# Designing a minibinder against a Ceratobasidium DUF6593 protein

The target is a DUF6593 domain-containing protein from Ceratobasidium sp. AG-Ba.

Target sequence: MTAFVLSKDCPTDATLSYEDGRPAYIVESNGKLIGKTTVISRADGEELAKLRWRALHEHEVEIGGNEMKLSGLMPKKSTFSSDRLFKNSSGEEFRWKMRSSKVQCTSVASDSDIATYHSSCMGIIGKKHPAYIDIADQGLKDQDLIVITCLIMAALQQDQTNASAAAMSSASSNVAAISS

Starting binder: NHKSLKEQVREYLESLRPLMEKKGKSEAYDMLMDELNEVSEEDEEMLENSMKYLKNVKAVLEAQ

Co-folded model of the target and the binder:
């Protein structure tokens, strides 16, 4: 198992580091409220993906110079599901699921745990910890793709959580981003 | 009358322009209009979601 610690619980704007503190990935956003873009890079500077977050139509992702709608990379399991699927270069299929304070990836074929994003915990109920991603050894051959899809799922979950909190104030997650 | 749903969403967004400009969100307005233009007139689910989103934008900006 390999773990990456986020510098803050913000999957669109954080440094991901190995447990020993060495940087592994850099995630940066352009700071715009609408037309937000997020770039995911390895610590050596290689850009891996660019995300274009959309308010009124489907999000877009660019990987290896290939631009597509998010459903082209990570189709939803169904219209009413938050689960999303993706395939690696060899055609192996994986499923991301949203859990309370986590997003979890499993292999579709084996139902094995592959990776988990853990939201930060203040230590009120559970042990205090920063946000982190763990990846099982069997997922390490697809590490970059798993990190990219993990950060996307975590961002979508955090927008969904913010929208639920903002619904008590009549605002959506995208609207909450505008209000800052 | 005979306005399409997309025209209704566009008119609603246009009605927000003065509020968005007053709140310093002119660039956001332009970006939202560009996004709306890309939404298919036939995509009723996306246009209904757009209308809900824009109503929430208004509520949030008015609360500031």

None of these binders was made or tested, so every structure and binding effect here is a prediction.

## Round 1

What does serine in place of Tyr53, in the binder's third helix, do to binding?

Prediction: Binding is reduced, and the starting design remains the running best. The tyrosine lies against the target's Ala55, Leu56, Asn174, Val175 and Ile178, whereas the serine variant cannot be placed reliably. Serine is probably too small to cover this largely nonpolar surface.

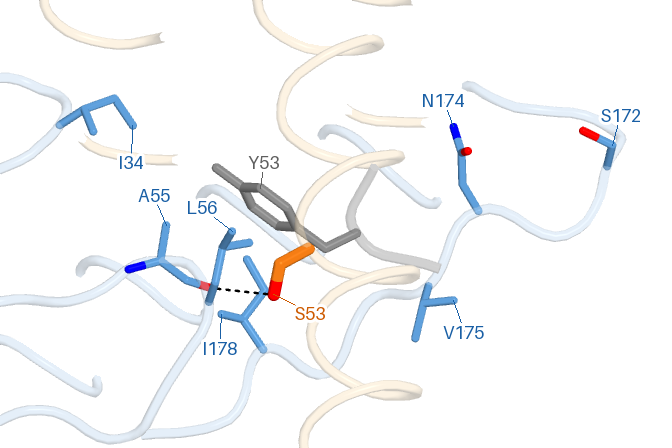
Serine in place of Tyr53 near target Ala55, Leu56, Val175 and Ile178, with the old side chain gray, the new one orange and target residues blue. In every panel, a dashed line is a polar contact in that particular model; the text counts only contacts that most of the models share.

## Round 2

What about lysine in place of Glu27, in the binder's second helix?

Prediction: The mutation is deleterious and is dropped. Glu27 forms a salt bridge with the target's Lys32, and with lysine there, no dependable binding mode emerges. The likely reason is that an attraction gives way to repulsion between positive charges.

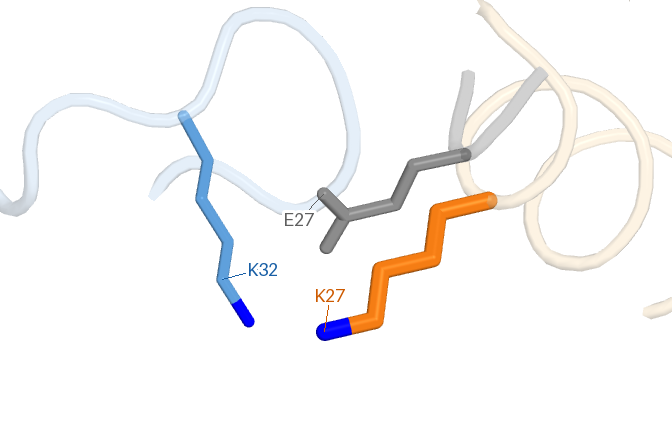
Lysine in place of Glu27, with target Lys32.

## Round 3

How does the second helix take isoleucine in place of Leu32 together with lysine in place of Glu38?

Prediction: The effect is negative, so neither is kept. Leu32 rests against the target's Ile34 and Leu56, while Glu38 hydrogen-bonds to target His57 and sits near the like-charged Glu60. Lysine might seem to suit that acidic neighbor, yet the variant's placement is uncertain. Either the reshaped hydrophobic side chain or the charge reversal could be responsible.

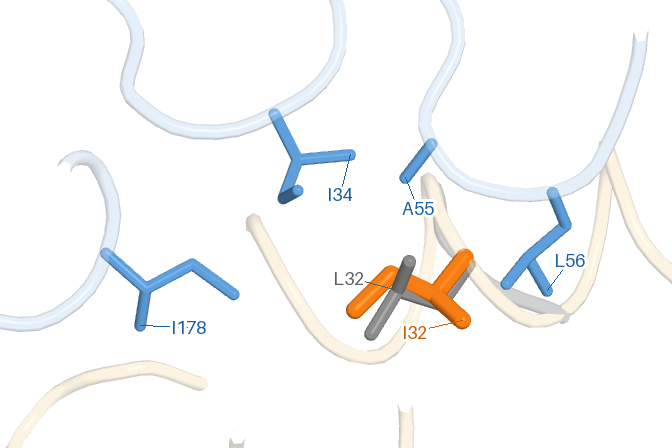
Isoleucine in place of Leu32, with the variant overlaid on the earlier pose near target Ile34, Ala55 and Leu56.

## Round 4

What follows from lysine in place of Ser50 and histidine in place of Tyr53, both in the third helix?

Prediction: Binding is reduced, and the pair is discarded. Ser50 hydrogen-bonds to the backbone of target Leu56, which Tyr53 also touches, but the variant finds no convincing position. A long lysine may crowd this spot, and the smaller, more polar histidine may cover it poorly, though their effects cannot be separated.

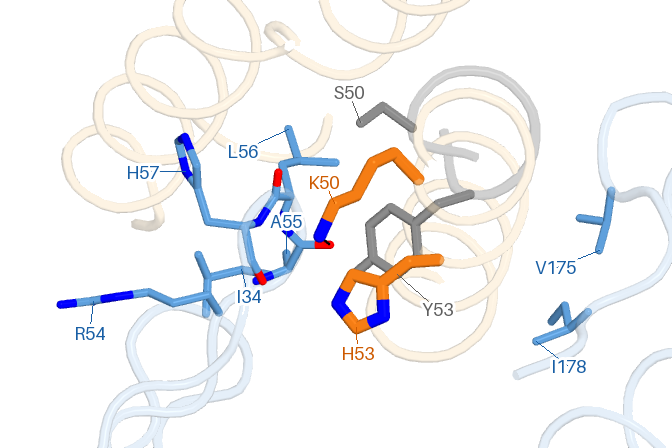
Lysine in place of Ser50 and histidine in place of Tyr53, near target Ala55, Leu56 and His57.

## Round 5

In the loop between the binder's second and third helices, what is the effect of proline in place of Ser40 and asparagine in place of Asp43?

Prediction: Binding is improved, making this the running best. Neither position holds a consistent contact with the target, before or after. Nearby, the binder's Val39 now meets target Leu56, while its Met46 loses that contact. Proline could stiffen the loop and asparagine removes a charge, but the contacts offer no clear explanation.

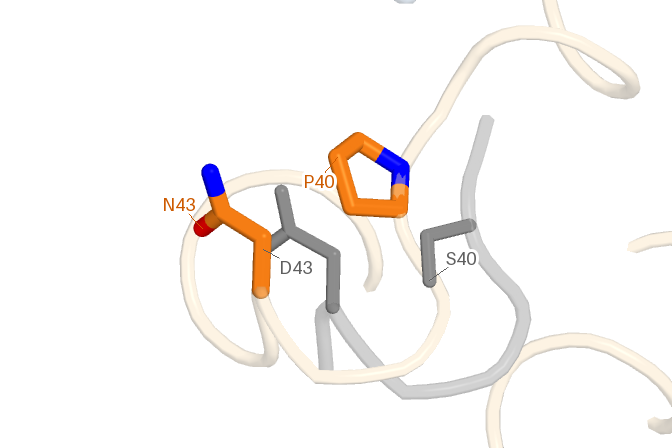
Proline in place of Ser40 and asparagine in place of Asp43, with no target residue near enough to draw.

## Round 6

What happens with histidine in place of Lys25 and tryptophan in place of Met31, in the second helix?

Prediction: The pair is deleterious and is set aside. Lys25 only brushes the target's last residues, Ile178 to Ser180, and histidine loses that touch. Tryptophan meets target Ile34 and Gly35 as methionine does, but the binder moves and its Val39 leaves target His57. The rigid ring may be harder to accommodate, although the histidine could also contribute.

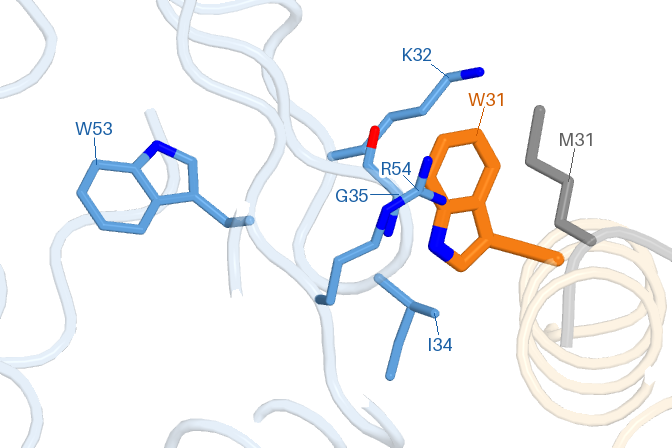
Tryptophan in place of Met31, near target Lys32, Ile34 and Gly35.

## Round 7

How does the binder fare with valine in place of Leu36, in the second helix, and glycine in place of Asn56, in the third?

Prediction: The effect is positive, and both mutations join the running best. Valine sits against target Leu56, which the leucine only grazes. Asn56 lies against target Val175, whereas glycine just skims Asn174.

The binder repositions, giving up the hydrogen bond from its Ser50. Its Glu35 and Glu38 both gain salt bridges to target Arg54, and Glu35 adds a backbone hydrogen bond with His57. The smaller residues may let these polar groups line up, but neither mutation can be credited alone.

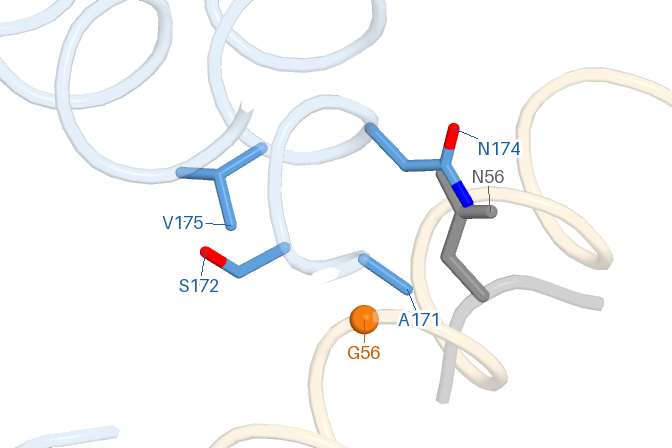
Glycine in place of Asn56, near target Ser172, Asn174 and Val175.

## Round 8

What comes of alanine in place of Glu35, in the second helix, with phenylalanine in place of Tyr53?

Prediction: Binding is greatly reduced, and the running best stands. Glu35 lies along the target loop from Arg54 to His57, pairing with the arginine and hydrogen-bonding to the backbone of Ala55 and Leu56. Tyr53 now covers target Ile34, Ala55 and Leu56. The variant has no reliable docking arrangement. Losing the carboxylate is a plausible cause, though the tyrosine's hydroxyl disappears too.

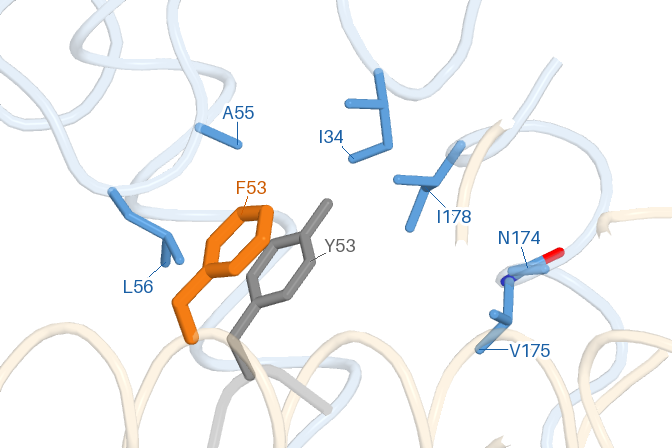
Phenylalanine in place of Tyr53, near target Ile34, Ala55 and Leu56.

## Round 9

What about tyrosine in place of Val36, plus methionine in place of Ala59 late in the third helix?

Prediction: The pair is strongly deleterious and is not kept. Tyrosine makes only glancing contact with target Leu56, where valine fits closely. Methionine reaches target Ser170, while alanine merely brushes Ser172. The binder shifts, both salt bridges to target Arg54 break, and its Glu38 returns to target His57, near Glu60. The added bulk seems to undo the arrangement gained in round 7.

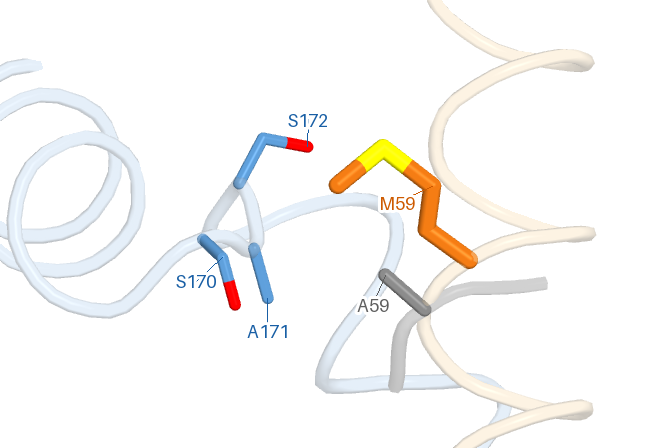
Methionine in place of Ala59, near target Ser170, Ala171 and Ser172.

## Round 10

What does proline in place of Glu35 do on its own?

Prediction: The effect is strongly negative, and the glutamate stays. Its network with the target's Arg54 to His57 gives way to an uncertain placement. Proline has no carboxylate to bind that loop and tends to disrupt helices, so both chemistry and shape probably suffer.

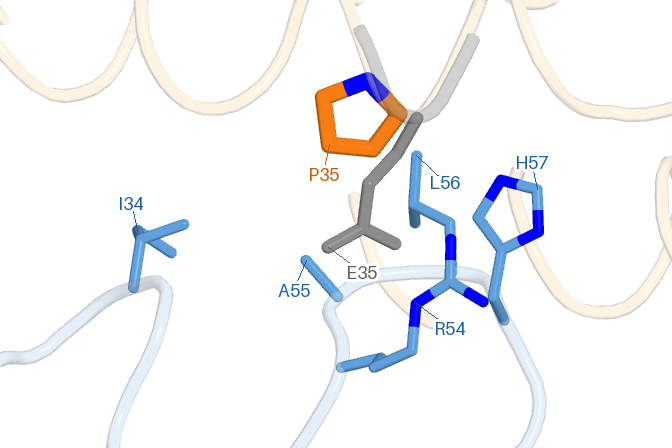
Proline in place of Glu35, beside target Arg54, Ala55, Leu56 and His57.

## Round 11

How does isoleucine in place of Leu32 fare alongside serine in place of Glu38?

Prediction: Binding is sharply reduced, and both are rejected. In the running best, Leu32 touches target Ile34 and Glu38 pairs with target Arg54, but this variant cannot be positioned with confidence. Serine cannot form a salt bridge, and isoleucine's branch near the backbone may fit poorly. As in round 3, the two positions change together, so the cause stays open.

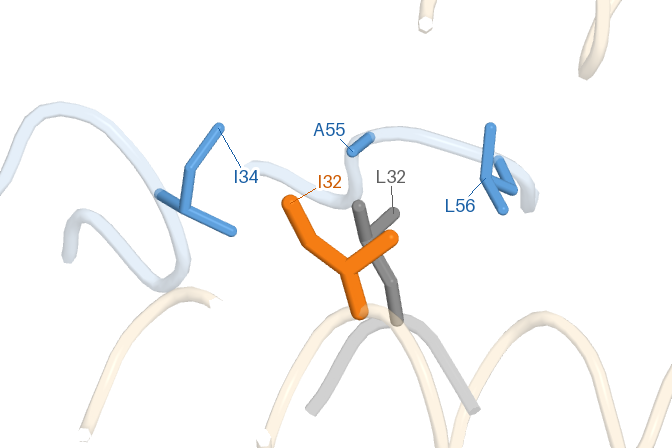
Isoleucine in place of Leu32, near target Ile34, Ala55 and Leu56.

## Round 12

What is the effect of leucine in place of Val57, in the third helix?

Prediction: The mutation is beneficial and enters the running best. By now Val57 has no lasting contact with the target, and the longer leucine just reaches target Leu33. So light a touch explains little, and leucine's greater preference for helices may also help.

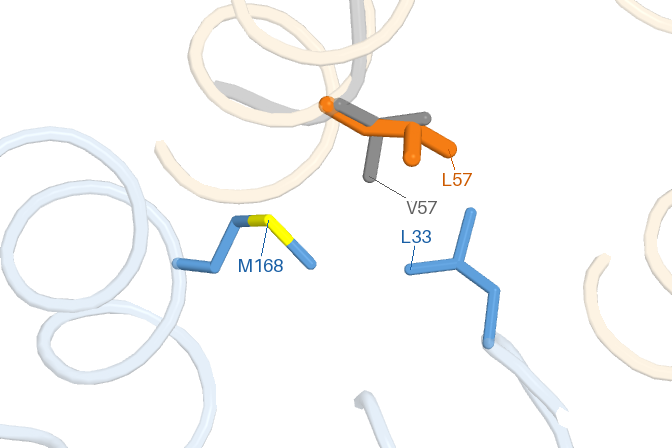
Leucine in place of Val57, with the old binder overlaid on the new pose near target Leu33 and Met168.

## Round 13

What happens with tyrosine in place of Glu38 and, in the third helix, lysine in place of Glu45?

Prediction: Binding is greatly reduced, so neither is carried forward. Tyrosine trades the salt bridge with target Arg54 for contact with target His57 and a hydrogen bond to Lys69. Lys45 grazes target Thr79, where the glutamate has no regular partner. The binder's Val39 gains contact with target Leu56, but its Glu35 loses the links to Arg54's charge and His57's backbone. The new contacts apparently cannot replace that network.

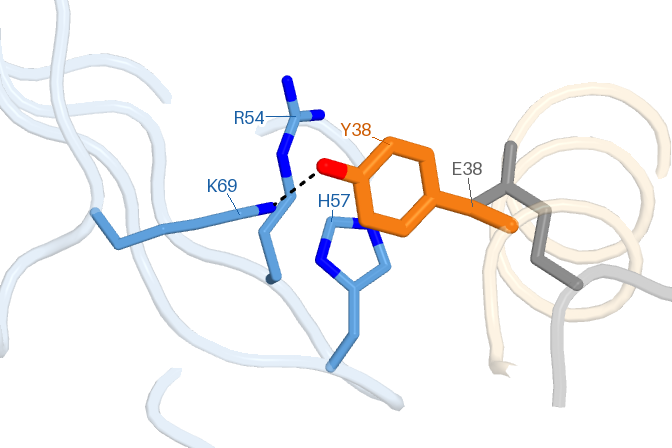
Tyrosine in place of Glu38, near target Arg54, His57 and Lys69.

## Round 14

And tyrosine in place of Glu35, alone?

Prediction: This is strongly deleterious, leaving the running best as it is. Where glutamate binds the target's Arg54 and the adjoining backbone, tyrosine yields no trustworthy binding mode. With small, cyclic and aromatic replacements all faring badly, the carboxylate itself appears to matter.

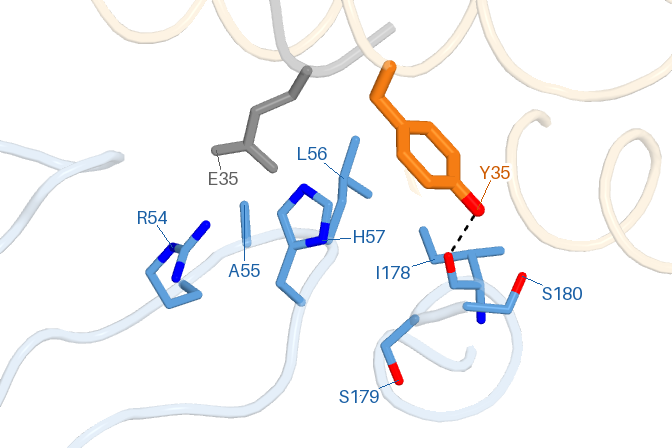
Tyrosine in place of Glu35, near target Arg54, Ala55, Leu56 and His57.

## Round 15

What follows from aspartate in place of Asn43, restoring the original loop residue, with phenylalanine in place of Tyr53?

Prediction: The effect is negative, and the pair is dropped. Position 43 makes no stable target contact either way. As the binder moves, phenylalanine keeps the tyrosine's contacts with target Ile34, Ala55 and Leu56 and adds Ser172, Val175 and Ile178. These contacts do not explain the decline, which could reflect the missing hydroxyl or the restored charge.

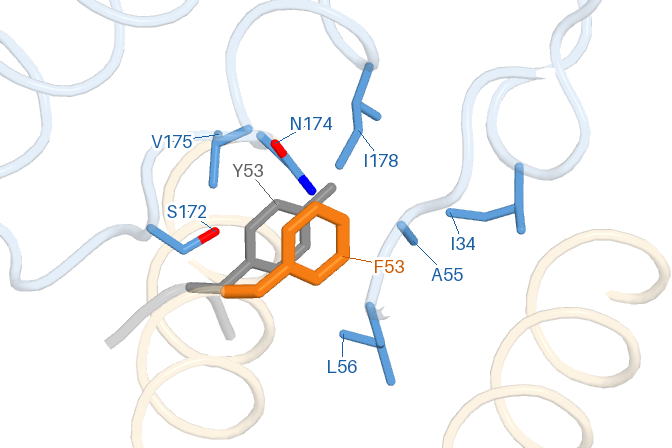
Phenylalanine in place of Tyr53, near target Ile34, Leu56, Val175 and Ile178.

## Round 16

How does the binder respond to aspartate in place of Glu38 and proline in place of Leu57?

Prediction: Binding is reduced, and neither is retained. Aspartate keeps the charge but only skims target Arg54 and His57, probably being too short for the salt bridge. Position 57 moves from target Leu33 to Ala166 and Ala167, and proline may distort its helix. In the altered pose, the binder's Lys58 pairs with target Asp159, but its Tyr53 leaves target Ile34.

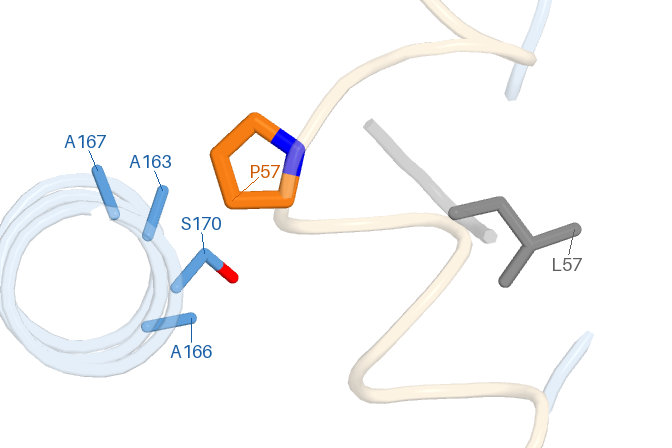
Proline in place of Leu57, with the old binder overlaid on the new pose near target Ala166 and Ala167.

## Round 17

What does isoleucine in place of Met31 do?

Prediction: Binding is essentially unchanged, and the running best keeps methionine. Isoleucine holds on to target Ile34 but loses Gly35. The binder resettles so that its Leu57 gains contact with target Ile34, while its Tyr53 leaves that residue and its Leu32 leaves target Leu56. These hydrophobic exchanges may roughly cancel.

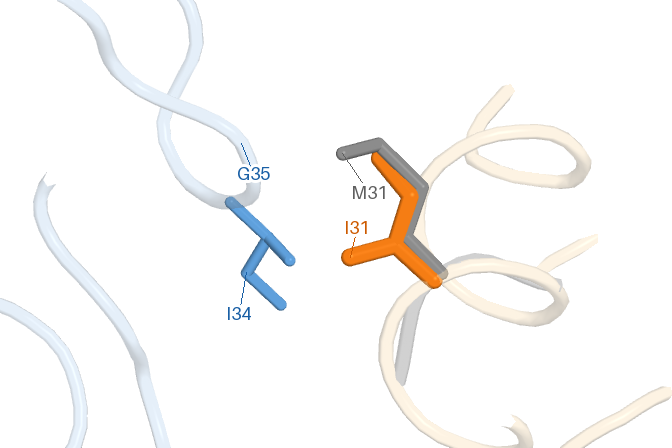
Isoleucine in place of Met31, with the old binder overlaid on the new pose near target Ile34 and Gly35.

## The final design

The overall best comes from round 12 and carries Val36, Pro40, Asn43, Gly56 and Leu57. Its predicted binding is greatly improved over the start, with a confidently modelled interface.

Final binder: NHKSLKEQVREYLESLRPLMEKKGKSEAYDMLMDEVNEVPEENEEMLENSMKYLKGLKAVLEAQ

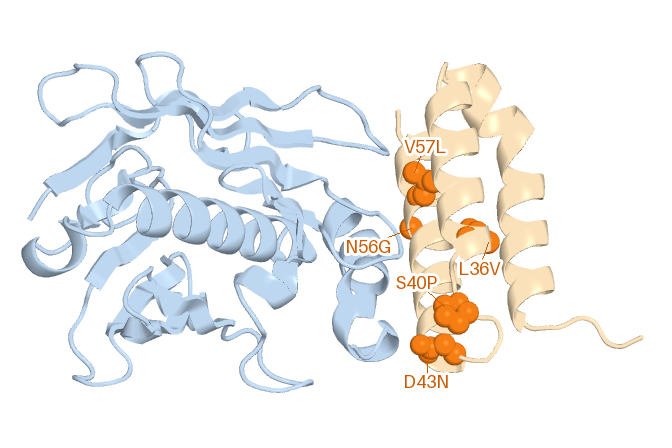
The final complex, with the target pale blue, the binder pale orange and side chains that differ from the start as orange spheres.

## What this target wants

The predictions favor a binder that combines acidic and hydrophobic side chains around two target loops, Lys32 to Gly35 and Arg54 to His57. Glutamate at binder position 35 has the strongest support, pairing with target Arg54 and hydrogen-bonding to the neighboring backbone. Glu38 shares that arginine, though it is never mutated alone, and Glu27 complements target Lys32.

The target's Ile34 and Leu56 call for nonpolar cover, supplied by the binder's Ala28, Met31, Leu32, Val36 and the ring of Tyr53, with Ser50 and Met46 meeting target Leu56 and His57. Position 31 tolerates isoleucine. At the margins, the predictions favor Leu57, Gly56 together with Val36, and Pro40 together with Asn43.

They argue against replacing Glu35, reversing the charge at 27 or shrinking Tyr53 to serine. With less certainty, since these mutations come in pairs, they also disfavor bulky rings at 31 and 36, isoleucine at 32, proline at 57 and giving up Glu38.